The target is a SAF domain-containing protein from a marine sediment metagenome.

Target sequence: MPQVTEQVTFAQRLEPLQGLKLEEAVPIDGRVISALFNFPDGCYDPATGNYLVSMAVGHGSKQICPSADMLGLNNATPVFPVNQVVKANDILWAVMENADGLNPHGVSIIVTIVG

Starting antibody Fv, heavy and light variable domains: VH: QVQLVQSGAEVKKPGSSVKVSCKASGYTVTGWYIHWVRQAPGQGLEWIGYINPLTGRKEYNQKFKDKATITADESTNTAYMELSSLRSEDTAVYYCARFDRDTSYWGQGTLVTVSS VL: DIQMTQSPSTLSASVGDRVTITCSASSSVKAVHWYQQKPGKAPKLLIYTTSNLASGVPARFSGSGSGTEFTLTISSLQPDDFATYYCHQISSTSTTFGQGTKVEVK

The predicted pose of the binder on its target:
């Protein structure tokens, strides 16, 4: 069978002091090979030294990126390698939190699957 | 509409513990942070900590880090605060609250009285 | 932790007076919120993000400031305004209230 590449996108405008869990069905049998996270500018509080937006992505009951805790960055679009076997219609999820008490933040995660 | 409903008043002996609940309702998007704030008789407001019931993320005021344990039940959208090793100085009204950008929602308050 | 200090702690005033309450932060904060509280009741939001009037709050209330210094002003005090007022800041790891300013009848 020819190799197929699919992407699953989680995009959200997080309101102040809001967290969400988003779920999407896996579109094909295959392997998650990467996760891209987009953190806009303004996601760092120099007064406390803390990142304001935290994100993670998972498959079923397992968090797959990052492997523990949640990822927090500022003005960055990192891509992480992932190696997670998946089947069509499995649940991929994203957890996204905005601890900024003042500003909303537009964020996204792109998960790449090959099968 | 948003409502935060707290458990009823408690009278406790020194050295015991108490668990106060805060059930949130009236909003379709869960995962809003729930804060705990206390007010001793005749005193000002003191922030204790928060939890996101959806994710379990929590933070504490350093003053309360060894006194309070904040938890949540995502399925019922309920936050809990347990206070341990109660002392008379812990006598206060304990509020849960949600702080949105342009509004705030407060529970009715739970009076915890610690006396011999 | 950021400390919020209000001044004065108590203020005696008459109906019609202009009342000004100040809030000083121990280090720079992005914004403060102002709350009104009457005995036996939960606080009520008056001003959010330093200068924005919350829904249903009379226009005689206003807020200003930046950095470490913030003020709440009541342009013409009304009988309903005798209460305790708190400034409030929220950050990602903490929230801090000022100690309160009681506005009482002269």
């Amino acid at each position: 069978m020819p190799q197929v590449t699919e992407q699953v996108t989680f995009a959200q405008r997080l309101e102040p002091l809001q967290g969400l869990k988003l779920e999407e069905a896996v579109p094909i049998d295959g392997r998650v090979i990467s996760a891209l996270f987009n953190f806009p500018d303004g996601c760092y509080d120099p007064a406390t030294g803390n990142y304001l937006v935290s994100m993670a992505v998972g498959h079923g009951s397992k968090q797959i990126c990052p492997s523990a805790d949640m990822l927090g960055l500022n003005n960055a679009t990192p891509v992480f390698p992932v190696n997670q076997v998946v089947k069509a219609n499995d649940i991929l999820w994203a957890v996204m939190e905005n601890a900024d008490g003042l500003n909303p933040h537009g964020v996204s995660i792109i998960v790449t699957i090959v099968g | 509409q948003v409502q935060l409903v707290q458990s009823g008043a408690e009278v406790k002996k020194p050295g015991s513990s108490v668990k106060v609940s805060c059930k949130a309702s009236g909003y379709t998007v869960t995962g809003w942070y729930i804060h705990w704030v206390r007010q001793a008789p005749g005193q000002g407001l003191e922030w204790i900590g928060y939890i996101n019931p959806l994710t379990g993320r929590k933070e504490y005021n350093q003053k309360f880090k060894d006194k309070a344990t904040i938890t949540a039940d995502e399925s019922t959208n309920t936050a809990y605060m347990e206070l341990s090793s109660l002392r008379s100085e812990d006598t206060a009204v304990y509020y849960c609250a949600r702080f949105d950008r342009d509004t705030s929602y407060w529970g009715q308050g739970t009076l915890v009285t610690v006396s011999s | 932790d950021i400390q919020m200090t209000q001044s004065p702690s108590t203020l005696s005033a008459s109906v019609g007076d202009r009342v000004t309450i100040t809030c000083s932060a121990s280090s720079s904060v992005k914004a403060v919120h102002w709350y009104q509280q009457k005995p036996g009741k939960a606080p009520k939001l008056l001003i959010y993000t330093t200068s924005n009037l919350a829904s249903g709050v009379p226009a005689r209330f206003s807020g200003s400031g930046s950095g470490t210094e913030f003020t709440l002003t009541i342009s013409s005090l009304q009988p309903d305004d005798f209460a305790t007022y708190y400034c409030h800041q929220i950050s990602s790891t903490s929230t801090t209230f000022g100690q309160g300013t009681k506005v009482e009848v002269k």

All the structures and binding effects that follow are computer predictions, not measurements.

We begin in CDR-H1, numbering sequentially along each chain, with heavy valine 29 to threonine. Predicted affinity increases. Heavy Val29 only grazes the target's Gln18 and Leu20, and threonine, similar in shape but polar, makes no lasting contact at all. Elsewhere, heavy Arg57 loses its salt bridge to target Glu97. Nothing in these contacts explains the gain, though an effect on the loop itself is possible. This variant becomes the incumbent, the best design so far and the one we build on.

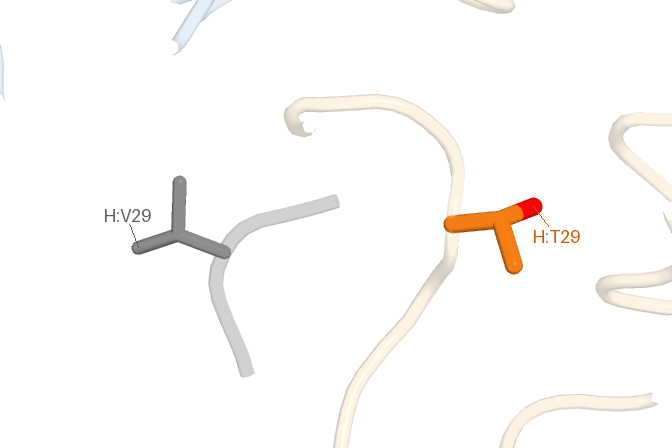
Heavy valine 29 to threonine, with the old binder overlaid on the new pose and no target residue near enough to draw; close-ups show the old side chain in gray, the new one in orange and target residues in blue. In every panel, a dashed line is a polar contact in that particular model; the description keeps to bonds found in a majority of the models.

Now take heavy asparagine 52 to serine, in CDR-H2. The calculation favors it. Asparagine donates a hydrogen bond to target Glu97, and serine keeps that bond with a shorter side chain. Around it, heavy Thr30 comes to rest against target Leu20, heavy Leu54 trades target Lys21 for Val95, and light Ser92 settles against target Ala99. A smaller donor may let the loop sit more comfortably on the target's strands. We carry heavy Ser52 forward.

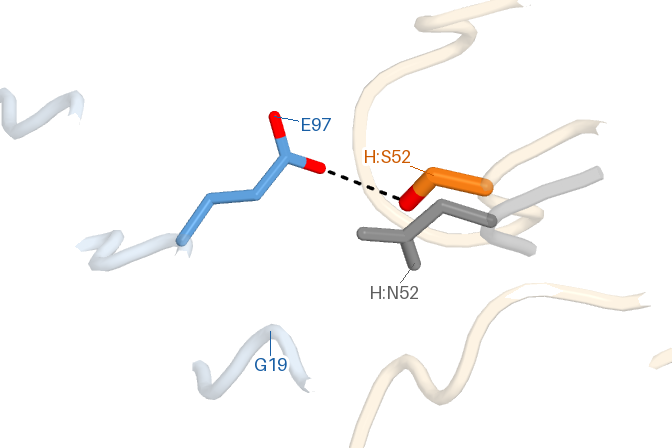
Heavy asparagine 52 to serine, shown with target Gly19 and Glu97.

In CDR-H3, we have heavy arginine 101 to asparagine, and predicted affinity decreases. Both residues lie against target Pro16, so the contacts alone do not account for the difference. One reading is that arginine's long side chain covers the proline ring better than a short, polar amide can. The incumbent keeps its arginine.

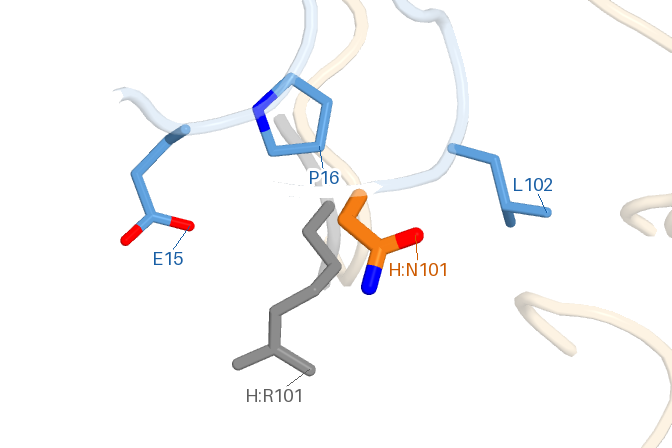
Heavy arginine 101 to asparagine, with Glu15, Pro16 and Leu102 of the target.

Over in CDR-L3, light serine 92 to lysine is disfavored by the calculation. Serine sits against target Ala99. Lysine gives that up, reaches to target Asp45 and Leu52, and forms a backbone-to-backbone hydrogen bond with target Gly101. That sounds like a good trade, but notice that no salt bridge to the aspartate appears. Confining a flexible, charged side chain may cost more than the new contacts return. Serine stays.

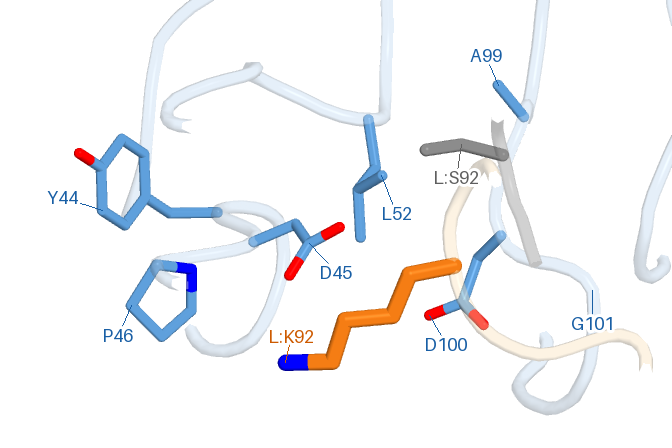
Light serine 92 to lysine, among target residues including Asp45, Leu52, Ala99 and Gly101.

The next variant is heavy serine 52 to arginine. Predicted affinity decreases sharply. Serine hydrogen-bonds to target Glu97, and you might expect arginine to pair with that carboxylate, but the variant has no reliable pose from which to read contacts. With serine ahead of asparagine and arginine far behind, the likely explanation is a shortage of room. The incumbent stands.

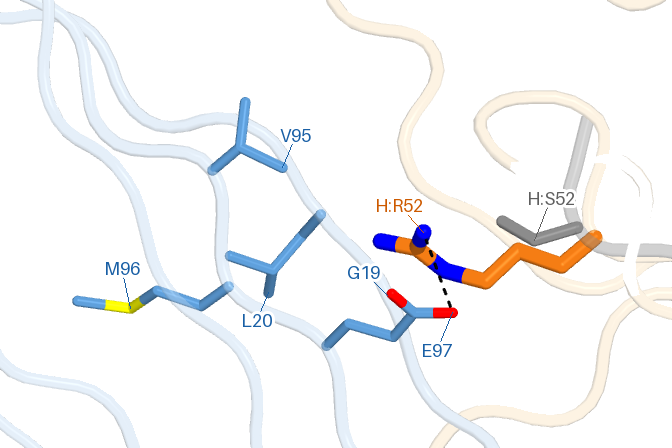
Heavy serine 52 to arginine, beside target Gly19, Leu20, Val95, Met96 and Glu97.

Back in CDR-H1, heavy threonine 28 to asparagine increases predicted affinity. Neither residue holds a contact with the target, so the interface offers no direct explanation. Asparagine is unbranched at the beta carbon and tolerates different backbone angles, which could suit this loop, but that is conjecture. Heavy Asn28 joins the incumbent.

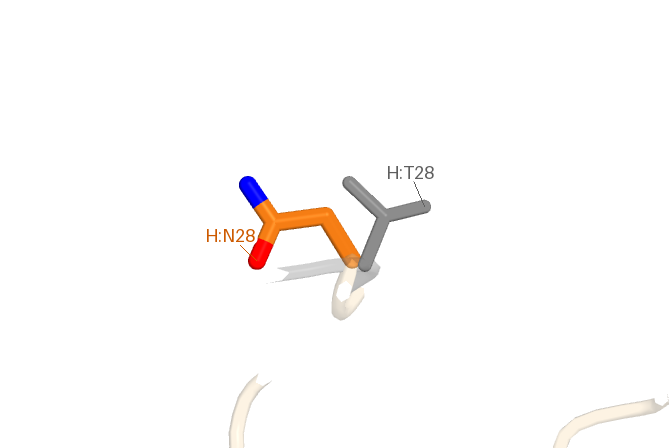
Heavy threonine 28 to asparagine, with no target residue close enough to be drawn.

What about a charge reversal in CDR-L1, light lysine 30 to glutamate? Predicted affinity is essentially unchanged. Lysine leans on target Leu102; glutamate does the same and adds a hydrogen bond to target Asn103, while heavy Arg57 picks up a contact with target Ala99. Both side chains have a hydrocarbon stem to offer the leucine, and the new bond may merely replace one to water. We keep the lysine.

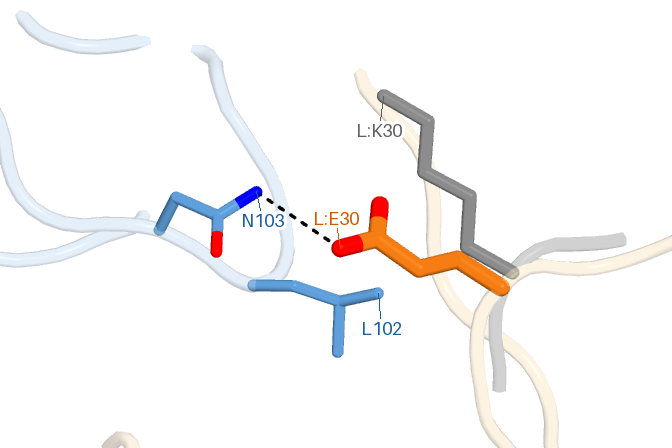
Light lysine 30 to glutamate, next to target Leu102 and Asn103.

With heavy glycine 31 to aspartate, in CDR-H1, predicted affinity decreases. Glycine makes a backbone-to-backbone hydrogen bond with target Gly19. Aspartate preserves it and adds a contact with target Leu20. Meanwhile heavy Arg57 meets target Ala99, and heavy Tyr33 loses its hydrogen bond to target Glu97. Where two backbones approach this closely, a side chain may be awkward to accommodate, and a carboxylate is a poor partner for leucine. Glycine remains.

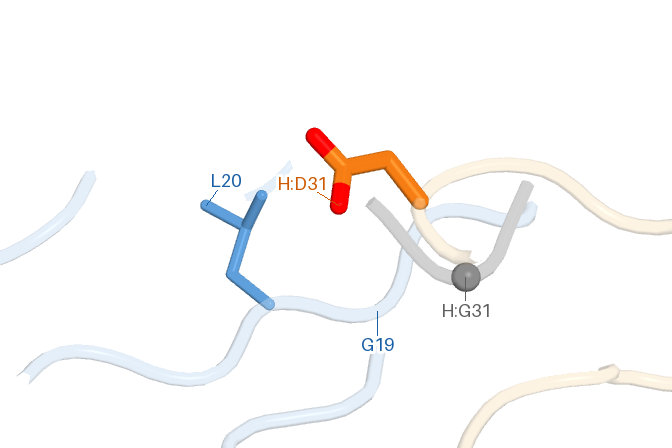
Heavy glycine 31 to aspartate, shown with target Gly19 and Leu20.

Light isoleucine 90 to valine, in CDR-L3, is disfavored. Isoleucine nestles against target Leu17 and Gly101, and valine reaches the same residues, with heavy Arg57 again touching target Ala99. Valine is one carbon smaller, so presumably it fills this space less well and buries less nonpolar surface. We stay with isoleucine.

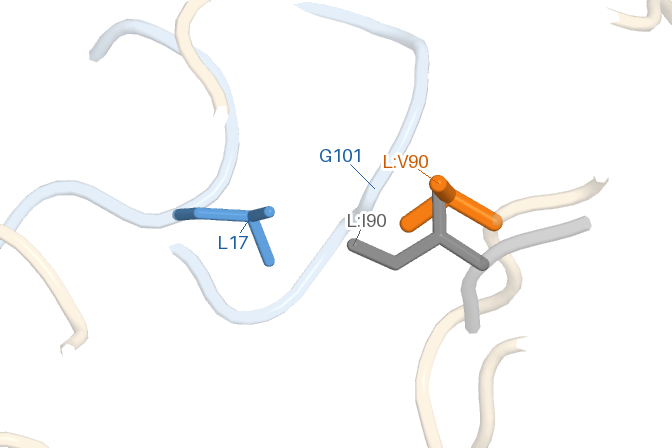
Light isoleucine 90 to valine, with target Leu17 and Gly101.

Further along that loop comes light threonine 93 to leucine, which the calculation strongly disfavors. Threonine rests on target Thr48, and so does leucine. The differences lie elsewhere: light Ala31 loses target Leu102, heavy Tyr33 loses its hydrogen bond to target Glu97, and heavy Arg57 gains target Ala99. In the starting design, this threonine also hydrogen-bonds to target Asn50, so the neighborhood is polar. A larger, purely hydrophobic side chain may fit it poorly and nudge the antibody out of place, although the contacts do not fully explain so large a drop. Threonine is retained.

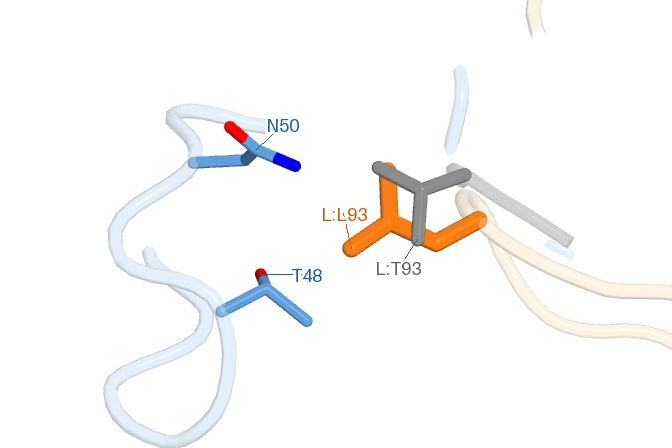
Light threonine 93 to leucine, near target Thr48 and Asn50.

Now consider light isoleucine 90 to glycine. The predicted decrease in affinity is large. Without the side chain that meets target Leu17 and Gly101, the complex cannot be modelled with confidence. Put this beside valine and a trend appears: the more we remove, the greater the predicted loss. That suggests a hydrophobic anchor, and glycine may loosen the loop as well. The incumbent is unchanged.

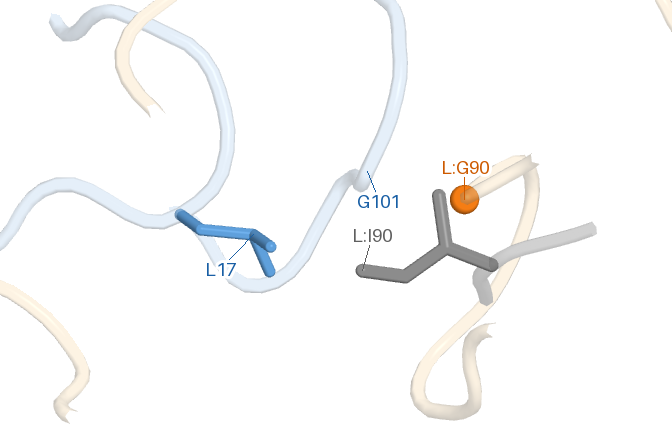
Light isoleucine 90 to glycine, with Leu17 and Gly101 of the target.

Heavy glycine 31 to threonine decreases predicted affinity. The backbone hydrogen bond to target Gly19 survives, but the surroundings shift. Heavy Trp32 moves from target Glu15 to Leu17, heavy Arg57 no longer lies against target Glu97, and heavy Arg101 gains contact with target Pro16. Threonine is neutral, so charge is unlikely to be the whole story at this position. Glycine's small size or backbone freedom would account for both the aspartate and threonine results, and we keep it.

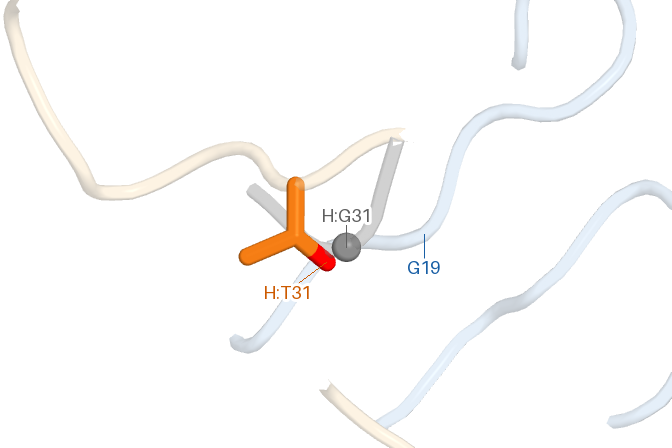
Heavy glycine 31 to threonine, beside target Gly19.

Also in CDR-H1, heavy tyrosine 33 to phenylalanine is favored by the calculation. Tyrosine pairs its backbone with target Leu17, sets its ring against target Leu17, Glu97 and Ala99, and hydrogen-bonds to Glu97. Phenylalanine keeps everything except that last bond. Heavy Ser52 and Thr55 also donate to this glutamate, so the hydroxyl may not repay the cost of taking it out of water. This also cautions us against blaming the earlier decreases on the loss of that bond. The phenylalanine variant is our new incumbent.

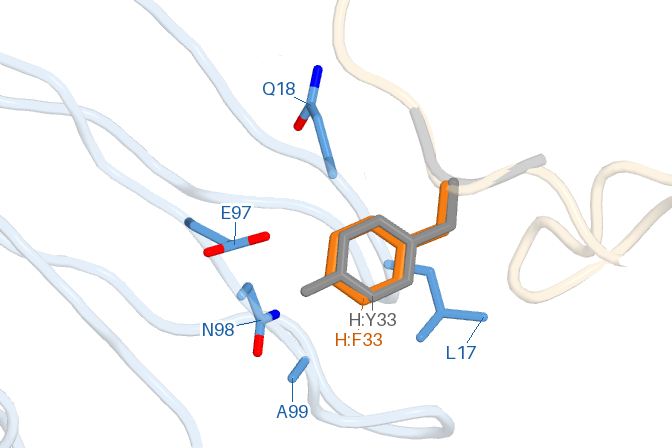
Heavy tyrosine 33 to phenylalanine, with target Leu17, Gln18, Glu97, Asn98 and Ala99.

On this background we revisit heavy glycine 31 to aspartate, and it is disfavored again. As before, aspartate retains the backbone bond to target Gly19 and adds contact with target Leu20. This time there is no tyrosine hydrogen bond to lose, which strengthens the inference that the trouble lies at heavy position 31 itself. Glycine keeps its place.

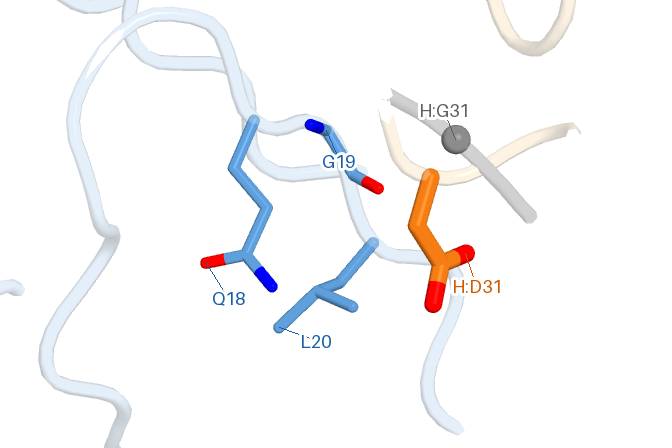
Heavy glycine 31 to aspartate, shown with target Gln18, Gly19 and Leu20.

We also return to light lysine 30 to glutamate, and predicted affinity stays about level. Glutamate once more keeps the contact with target Leu102 and adds the hydrogen bond to target Asn103. On either background, the sign of the charge seems to matter little here. The incumbent stays as it is.

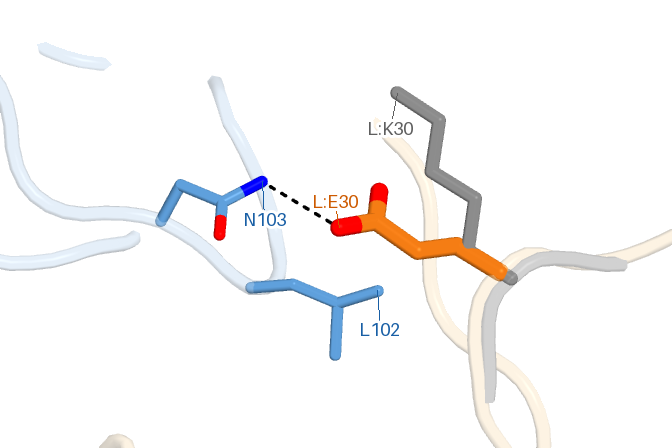
Light lysine 30 to glutamate, with Leu102 and Asn103 of the target.

The best design overall therefore carries four substitutions, all in the heavy chain: threonine 28 to asparagine, valine 29 to threonine, tyrosine 33 to phenylalanine and asparagine 52 to serine. Its predicted affinity is far above that of the starting antibody, and its interface is modelled with confidence.

Final sequence: VH: QVQLVQSGAEVKKPGSSVKVSCKASGYNTTGWFIHWVRQAPGQGLEWIGYISPLTGRKEYNQKFKDKATITADESTNTAYMELSSLRSEDTAVYYCARFDRDTSYWGQGTLVTVSS VL: DIQMTQSPSTLSASVGDRVTITCSASSSVKAVHWYQQKPGKAPKLLIYTTSNLASGVPARFSGSGSGTEFTLTISSLQPDDFATYYCHQISSTSTTFGQGTKVEVK

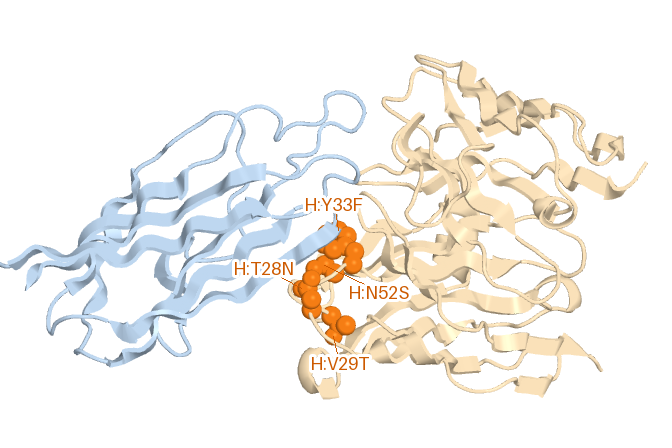
The whole final complex, with the target in pale blue, the binder in pale orange and the side chains that differ from the start as orange spheres.

So what does this target want? The predictions favor a CDR-H1 that pairs its backbone with target Leu17 and Gly19, using glycine at heavy 31 and a phenylalanine ring at heavy 33, with heavy Trp32 against target Glu15 and Gln18. At target Glu97, they favor a small hydrogen-bond donor at heavy 52, alongside heavy Thr55. Heavy Leu54 covers target Leu20 and Val95, and heavy Arg57 lies over target Glu97 and Ala99, although heavy 32, 54, 55 and 57 are not tested by substitution. Arginine is preferred to asparagine at heavy 101, over target Pro16, despite the like charge of target Arg13 nearby. Asparagine at heavy 28 and threonine at heavy 29 are favored without any steady target contact.

From the light chain, the predictions favor isoleucine's hydrophobic bulk at 90, against target Leu17 and Gly101, and small polar side chains at 92 and 93, against target Ala99 and Thr48. Light 30 accepts either charge beside target Leu102. What they advise against is adding a side chain at heavy 31, placing bulky residues at heavy 52, light 92 or light 93, and shrinking light 90. On this surface, a close fit appears to count for more than an extra hydrogen bond.